# A nanobody against a HicB family antitoxin

The target was the type II toxin-antitoxin system HicB family antitoxin from Parahaliea.

Target sequence: MIKMMEVNGFRATVDYDPDIEMFRGEFVGLNGGADFFSDSVKGLKREAERSLKEFIAVCEERGLPVKKDYSGRFNVRVDPQLHEEAVQVARAAGISLNKLVEKALEHELKDSA

Starting nanobody, numbered sequentially along the chain: QVQLQESGGGLVQAGGSLRLSCAASERTLGIYAMGWFRQGPGKEREFAAAIYWLNDVRYYADSVKGRFTISRDNDKNTVYLQMNSLKPDDTAVYYCAARGFLSGGYFTDPSSYGYWGQGTQVTVSS

Backbone model:
């Protein structure tokens, strides 16, 4: 099962779509979306390269960056009691709330990999 | 900027056929997929069919498989929806949509399409 692939320095998720009996891939981290389809694993790379090339051409035409820029800043809404507990746990551990959240995210993403 | 113009809607008897057309403007470089969505009376807009521009992959909603055929004419920047064996339940406003490079997600998801036509009414009488 192909879950992730790398094409010319870009990563894509891949899954099989039984409704069309093809593999479907989508690049991650682009300043937009570029998906691709193939009925074979060998064809996935070819179609991914084609789709990525078209995406880059559009970005060049419009003067847009190809990769999405992640600043590391984002907003969340959580349960107020969870928020209070997170603040208390961070203080007890001697770290910022931002650092506590970062550690929690790293842990969750490692367990989900 | 891509502009979409639908045509071909109208009134038809059950069991009949219609062919919808959707012409895209001259800015085709940024279109990776085009499709049709429909909205029946009192219903949410739902996916009907799509075609992926790069290698002609075609996808149909289960409710229209075997009856509808999506196709395209690259020379005219046009996508077509041939609708056969029409049923009263097919009555809806049909919207053409195009997916550009700024759109992500599944091609059956309306939020993944950045350009929309005005819609054309299809009415199937019993």
């Amino acid at each position: 099962m192909i879950k992730m692939m790398e094409v010319n320095g870009f990563r894509a998720t891949v899954d099989y779509d039984p409704d069309i009996e093809m593999f479907r891939g989508e690049f991650v981290g682009l300043n937009g979306g570029a998906d691709f389809f193939s009925d074979s694993v060998k064809g996935l790379k070819r179609e991914a390269e084609r789709s990525l090339k078209e995406f880059i051409a559009v970005c060049e035409e419009r003067g847009l960056p190809v990769k999405k820029d992640y600043s590391g800043r984002f907003n969340v809404r959580v349960d107020p009691q969870l928020h209070e507990e997170a603040v208390q746990v961070a203080r007890a551990a001697g770290i910022s709330l931002n650092k506590l959240v970062e550690k929690a995210l790293e842990h969750e993403l490692k367990d989900s990999a | 900027q891509v502009q979409l113009q639908e045509s071909g809607g109208g009134l038809v008897q059950a069991g009949g056929s219609l062919r919808l057309s959707c012409a895209a403007s001259e800015r085709t470089l940024g279109i990776y997929a085009m499709g049709w969505f429909r909205q029946g009376p009192g219903k949410e807009r739902e996916f009907a069919a799509a075609i992926y521009w790069l290698n002609d992959v075609r996808y149909y909603a289960d409710s229209v498989k075997g009856r509808f055929t999506i196709s395209r004419d690259n020379d005219k920047n046009t996508v077509y929806l041939q609708m056969n064996s029409l049923k009263p339940d097919d009555t809806a406003v049909y919207y053409c949509a195009a997916r550009g490079f700024l759109s992500g997600g599944y091609f059956t998801d309306p939020s993944s399409y950045g350009y929309w036509g005005q819609g054309t009414q299809v009415t199937v009488s019993s």

All structures and binding outcomes here were computed, and only experiments could confirm them.

## Around target G33 and D35

The first candidate carried Y32Q in CDR1 and F101W in CDR3, and was a better predicted binder than the start. Y32 had only grazed the target, whereas Q32 hydrogen-bonded to the backbone of target G33. W101 kept its predecessor's backbone bond to that glycine and its packing against target F55, while the larger ring also reached target A34, S51, E54 and V58. Either change could have helped, and both entered the baseline.

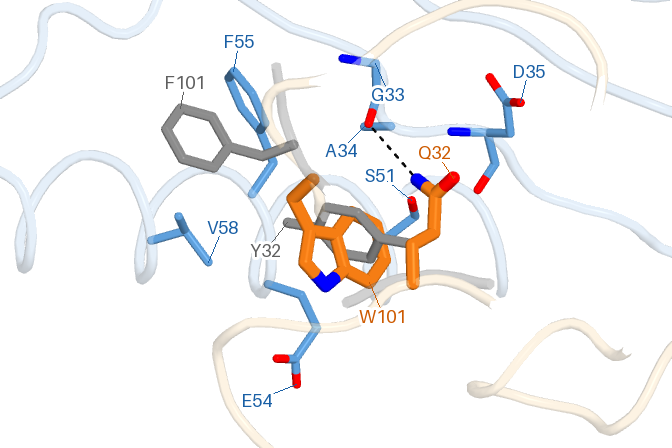
F101W and Y32Q near target G33, F55 and V58, with old side chains gray, new ones orange and target residues blue. Throughout, dashed lines are the polar contacts of just the one model drawn; the text follows the consensus of the predictions, so the two can differ.

With Y52M, L54G and R58L in CDR2, the modelled interaction became far weaker. In the baseline, Y52 bonded to the backbone of target D35 and lay against target F37, L54 rested on target R50, S51 and E54, and R58 brushed target I20. The candidate could not be placed reliably, leaving its contacts unknown.

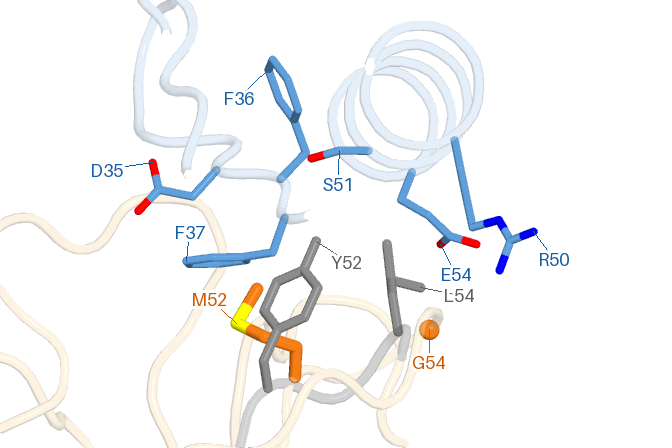
Y52M and L54G near target D35, F37 and R50.

Pairing Y52R with R99Q in CDR3 gave a poorer predicted binder. R52 formed a salt bridge with target D35 in place of tyrosine's backbone bond, while Q99 gave up the existing bridge to that aspartate. Binder S103 also lost its backbone bond to target G33, and new hydrogen bonds elsewhere apparently did not compensate.

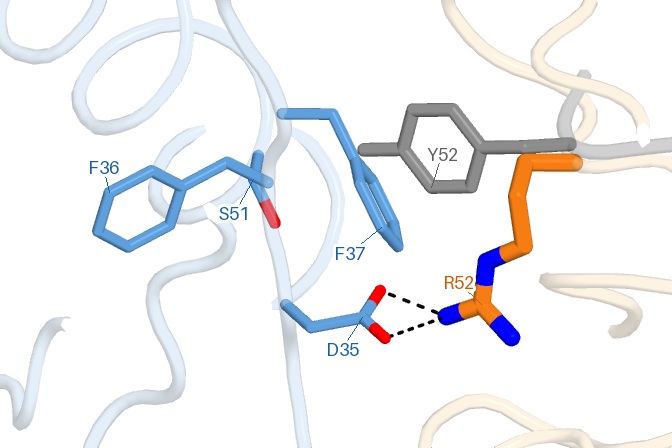
Y52R beside target D35 and F37.

Y52L with W101Y weakened the modelled interaction. Leucine still met target F37 but had no polar group to offer target D35. Y101 no longer packed against target S51 or V58, suggesting that a single ring covered too little of this helix.

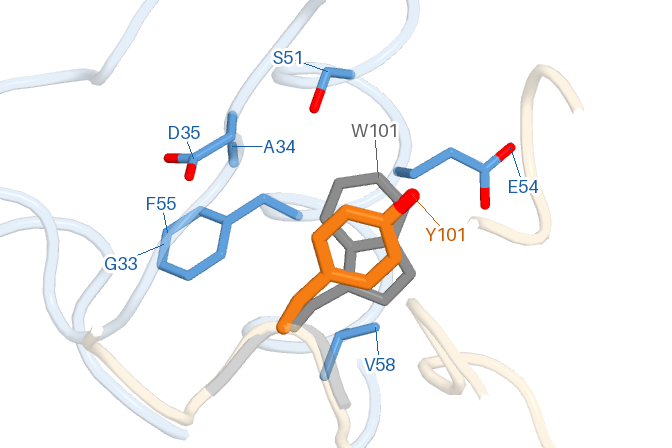
W101Y beside target S51, F55 and V58.

The candidate bearing Q32G and R58G was a far poorer predicted binder. Glycine removed the amide that had bonded to target G33 and the arginine that had skimmed target I20. No dependable pose emerged, so any role for added flexibility remained conjecture.

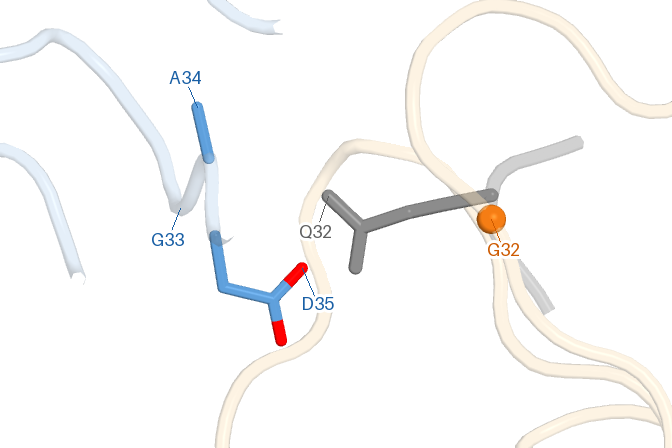
Q32G near target G33, A34 and D35.

## Along the target helix

After L54E and the CDR3 substitution Y115Q, the modelled interaction was weaker. The glutamate kept only a glancing contact with target R50, and binder N55 and S103 lost their bonds to the target backbone. Binder position 115 had no stable contact in either form, making the loss of leucine's packing a plausible cause.

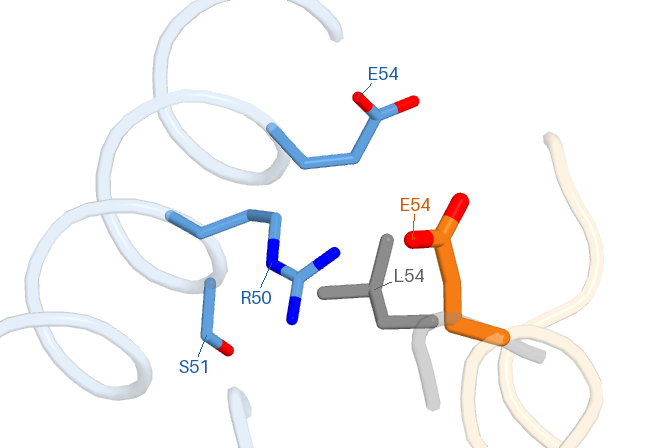
L54E beside target R50, S51 and E54.

N55H in CDR2, together with W101L, produced a poorer predicted binder. H55 traded a bond to the backbone of target F37 for packing on that residue and a bond to target E47. The smaller L101 still reached target F55 and V58 but left target A34, S51 and E54, probably sacrificing useful buried surface.

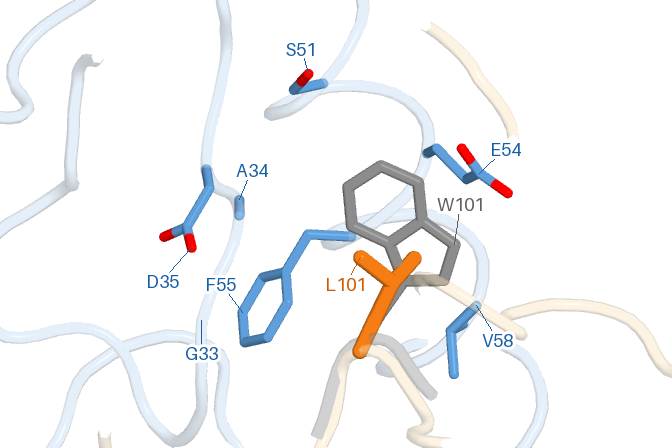
W101L near target A34, F55 and V58.

When Y52M accompanied W101Y, the modelled interaction weakened. Methionine, like leucine, preserved packing against target F37 without bonding to target D35, and Y101 again fell short of target S51 and V58. Binder Y59 also lost its hydrogen bond to target D17.

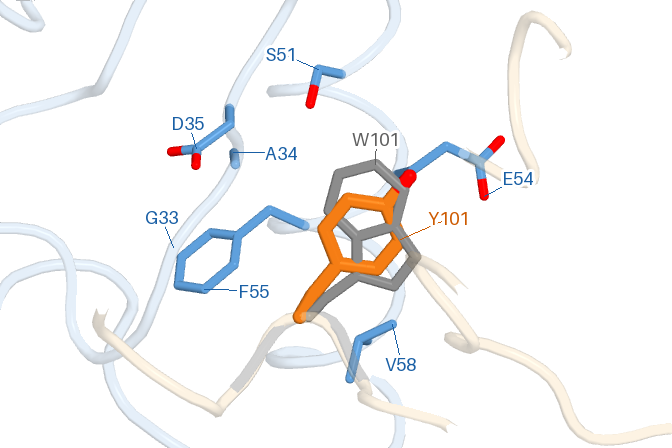
W101Y near target A34, E54 and F55.

Q32R and the CDR3 substitution L102F made a poorer predicted binder. R32 added a salt bridge to target D35, and F102 extended leucine's contacts with target V58 and L64 to target F55 and C59. However, W101 drew away from target S51 and binder S103 lost its backbone bond, so the extra bulk may have disturbed neighbouring residues.

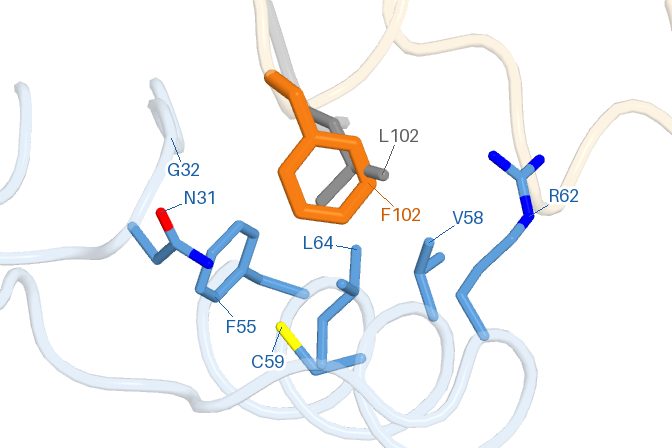
L102F among target F55, V58, C59 and L64.

## Target I20 and F37, and the helix near E61

The CDR2 pair V57Y and Y59M made the modelled interaction much weaker. Y57 bonded to the backbone of target I20 but abandoned valine's packing against target F37. M59 made no lasting contact, whereas tyrosine had bonded to target D17 and covered target I20 and F37. The disturbance appeared to spread to CDR3, where W101 lost its backbone bond.

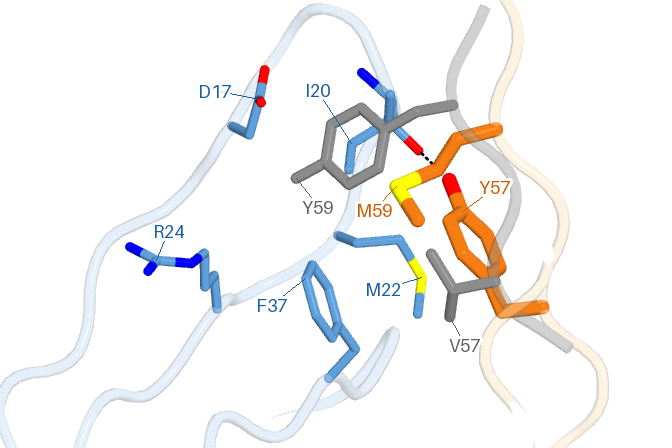
V57Y and Y59M near target D17, I20, M22 and F37.

Combining L29V in CDR1 with L54G and Y59V yielded a far poorer predicted binder. Binder position 29 remained marginal, but G54 lost the helix packing and V59 retained only its contact with target I20. Binder Q32, Y52 and N55 all lost bonds to the target backbone, suggesting that the trimmed side chains had helped seat the loops.

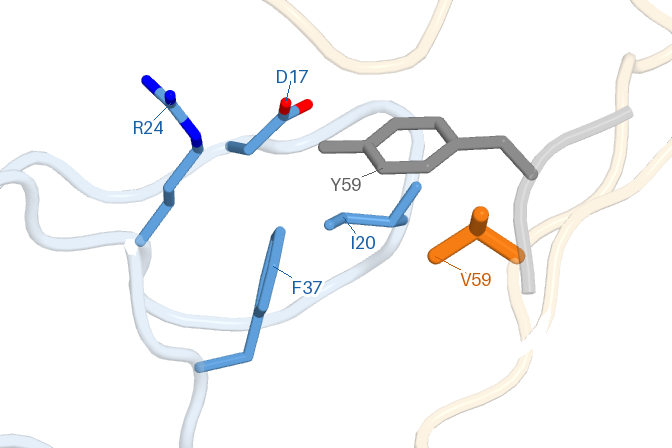
Y59V beside target D17, I20 and F37.

For L29R, Y52D and V57I together, the modelled interaction was far weaker. The binding geometry was too uncertain to assign contacts. Aspartate would have removed the Y52 ring and put a negative charge near target D35, a possible penalty that could not be separated from the other substitutions.

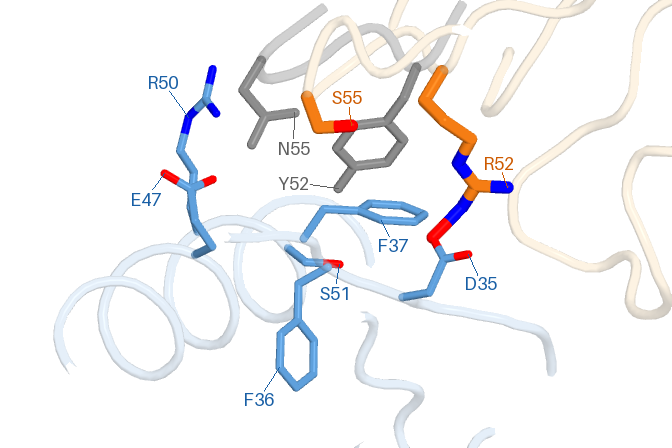
L29R near target E54, A57 and E61, with the candidate laid onto the earlier design's pose.

Y52R with N55S was a poorer predicted binder than the baseline, which still held only Y32Q and F101W. R52 again exchanged a backbone bond for a salt bridge to target D35, while binder R99 lost its own bridge. Serine, shorter than asparagine, no longer bonded to the backbone of target F37.

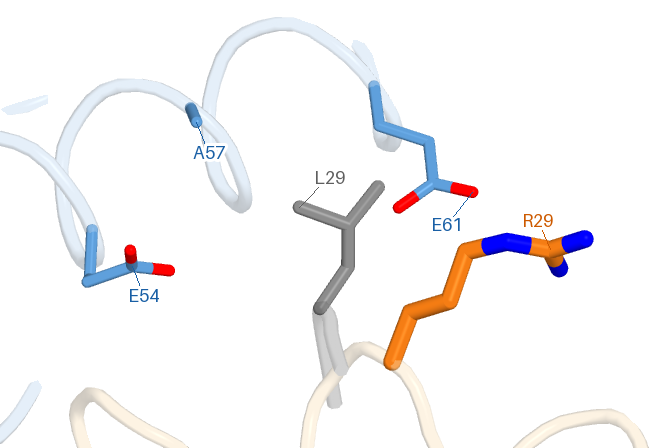
L29R near target E54, A57 and E61.

## CDR3 and the target strands

Y106R, P110L and G114A, all in CDR3, strengthened the modelled interaction and joined the baseline. R106 lost tyrosine's packing against target R24, and binder positions 110 and 114 had no stable target contact before or after. Binder Q32 gained a bond to the backbone of target D35, but so had some poorer candidates. The contacts did not explain the improvement.

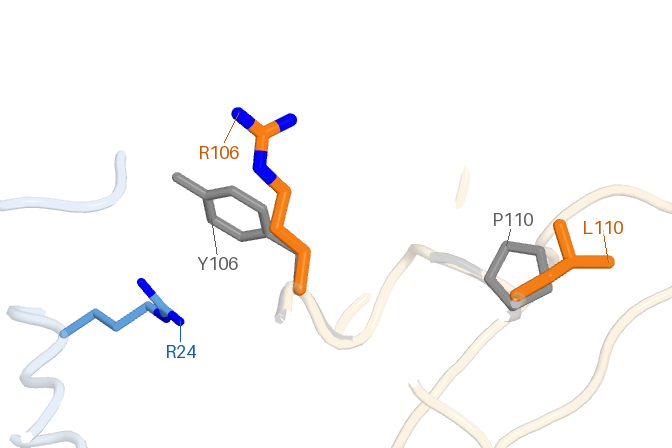
Y106R and P110L with target R24.

A candidate with Y52K and S103L proved a far poorer predicted binder. K52 kept the backbone bond to target D35 and added a salt bridge. Yet L103 lost serine's main-chain pairing with target G33, and binder N55 lost its bond to target F37. Favourable charge apparently could not offset a poorer fit along the target backbone.

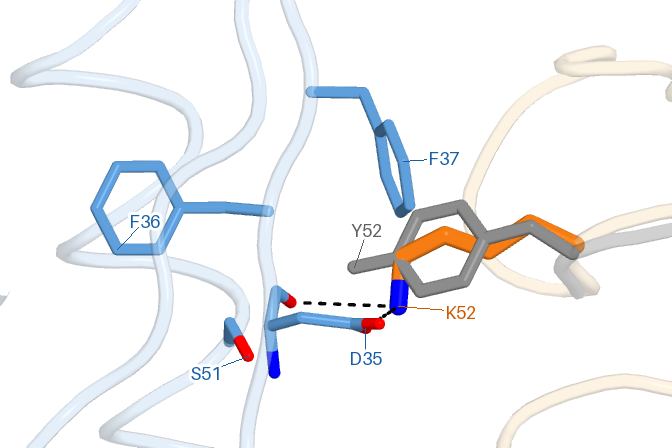
Y52K beside target D35 and F37.

R99K with G104S gave a better predicted binder, and both substitutions were carried forward. K99 surrendered the salt bridge to target D35 and only brushed target G33. S104 lightly touched target E26, G32 and G33, where glycine had made no consistent contact. These faint contacts did not account for the gain, but the salt bridge was evidently dispensable in this model.

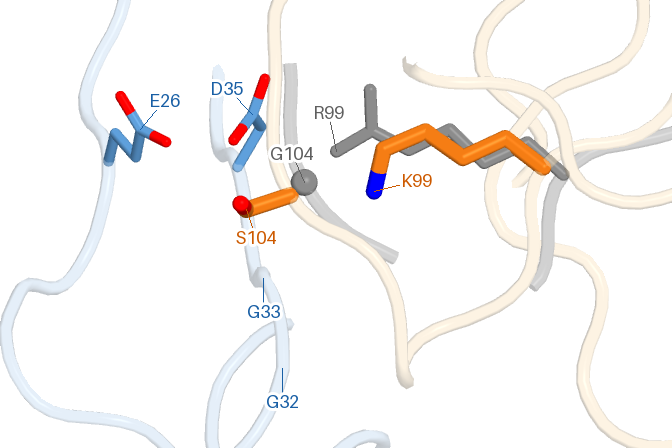
R99K and G104S near target E26, G33 and D35.

Introducing W101L and F107L into that baseline greatly weakened the modelled interaction. L101 kept the backbone bond, but its packing shrank to target F55 alone. L107 lost phenylalanine's contacts with target D35 and F37. At both sites, leucine seemed unable to replace a broad aromatic face.

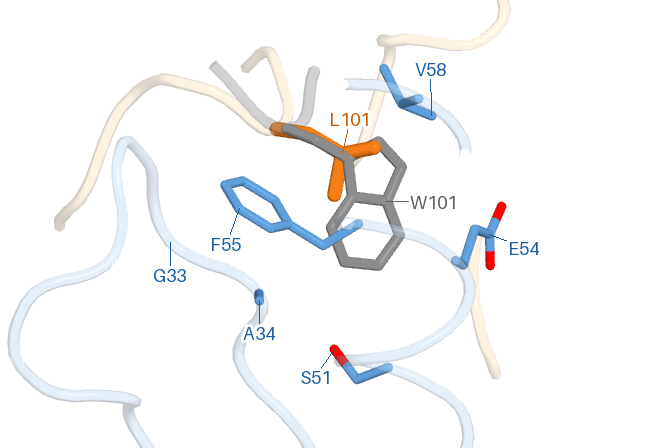
W101L beside target S51, F55 and V58.

## The whole interface

The best design combined Y32Q, R99K, F101W, G104S, Y106R, P110L and G114A. It was a far better predicted binder than the start, with a confidently modelled interface in which R106 now formed a salt bridge with target D17, despite lying against the like-charged target R24.

Final sequence: QVQLQESGGGLVQAGGSLRLSCAASERTLGIQAMGWFRQGPGKEREFAAAIYWLNDVRYYADSVKGRFTISRDNDKNTVYLQMNSLKPDDTAVYYCAAKGWLSSGRFTDLSSYAYWGQGTQVTVSS

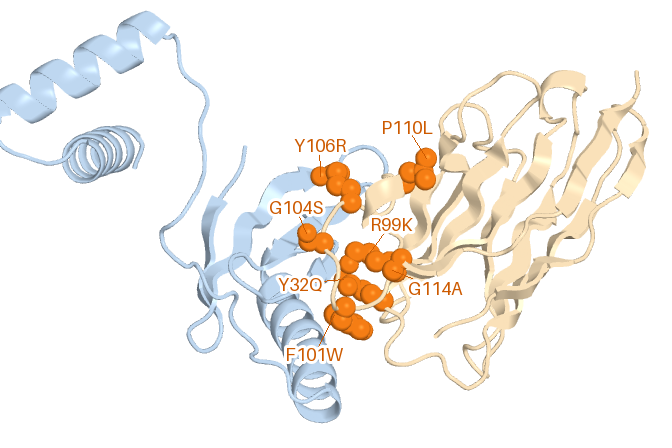
The final complex, with the target pale blue, the binder pale orange and side chains that differ from the start as orange spheres.

The predictions favoured a binder that hydrogen-bonded to the target backbone at G33, D35 and F37, using the binder side chains of Q32, Y52 and N55 and the main chain of W101 and S103. Against the target helix and adjoining loop, they preferred a broad tryptophan at 101 with leucines at 54 and 102. Around target F37, they favoured compact V57, aromatic F107, and tyrosines at 52 and 59 that could both pack and hydrogen-bond.

They disfavoured shrinking these aromatic residues, placing glycine at 32, 54 or 58, and gaining salt bridges to target D35 at the expense of backbone bonds. Because substitutions always came in groups, each positional preference remained an inference.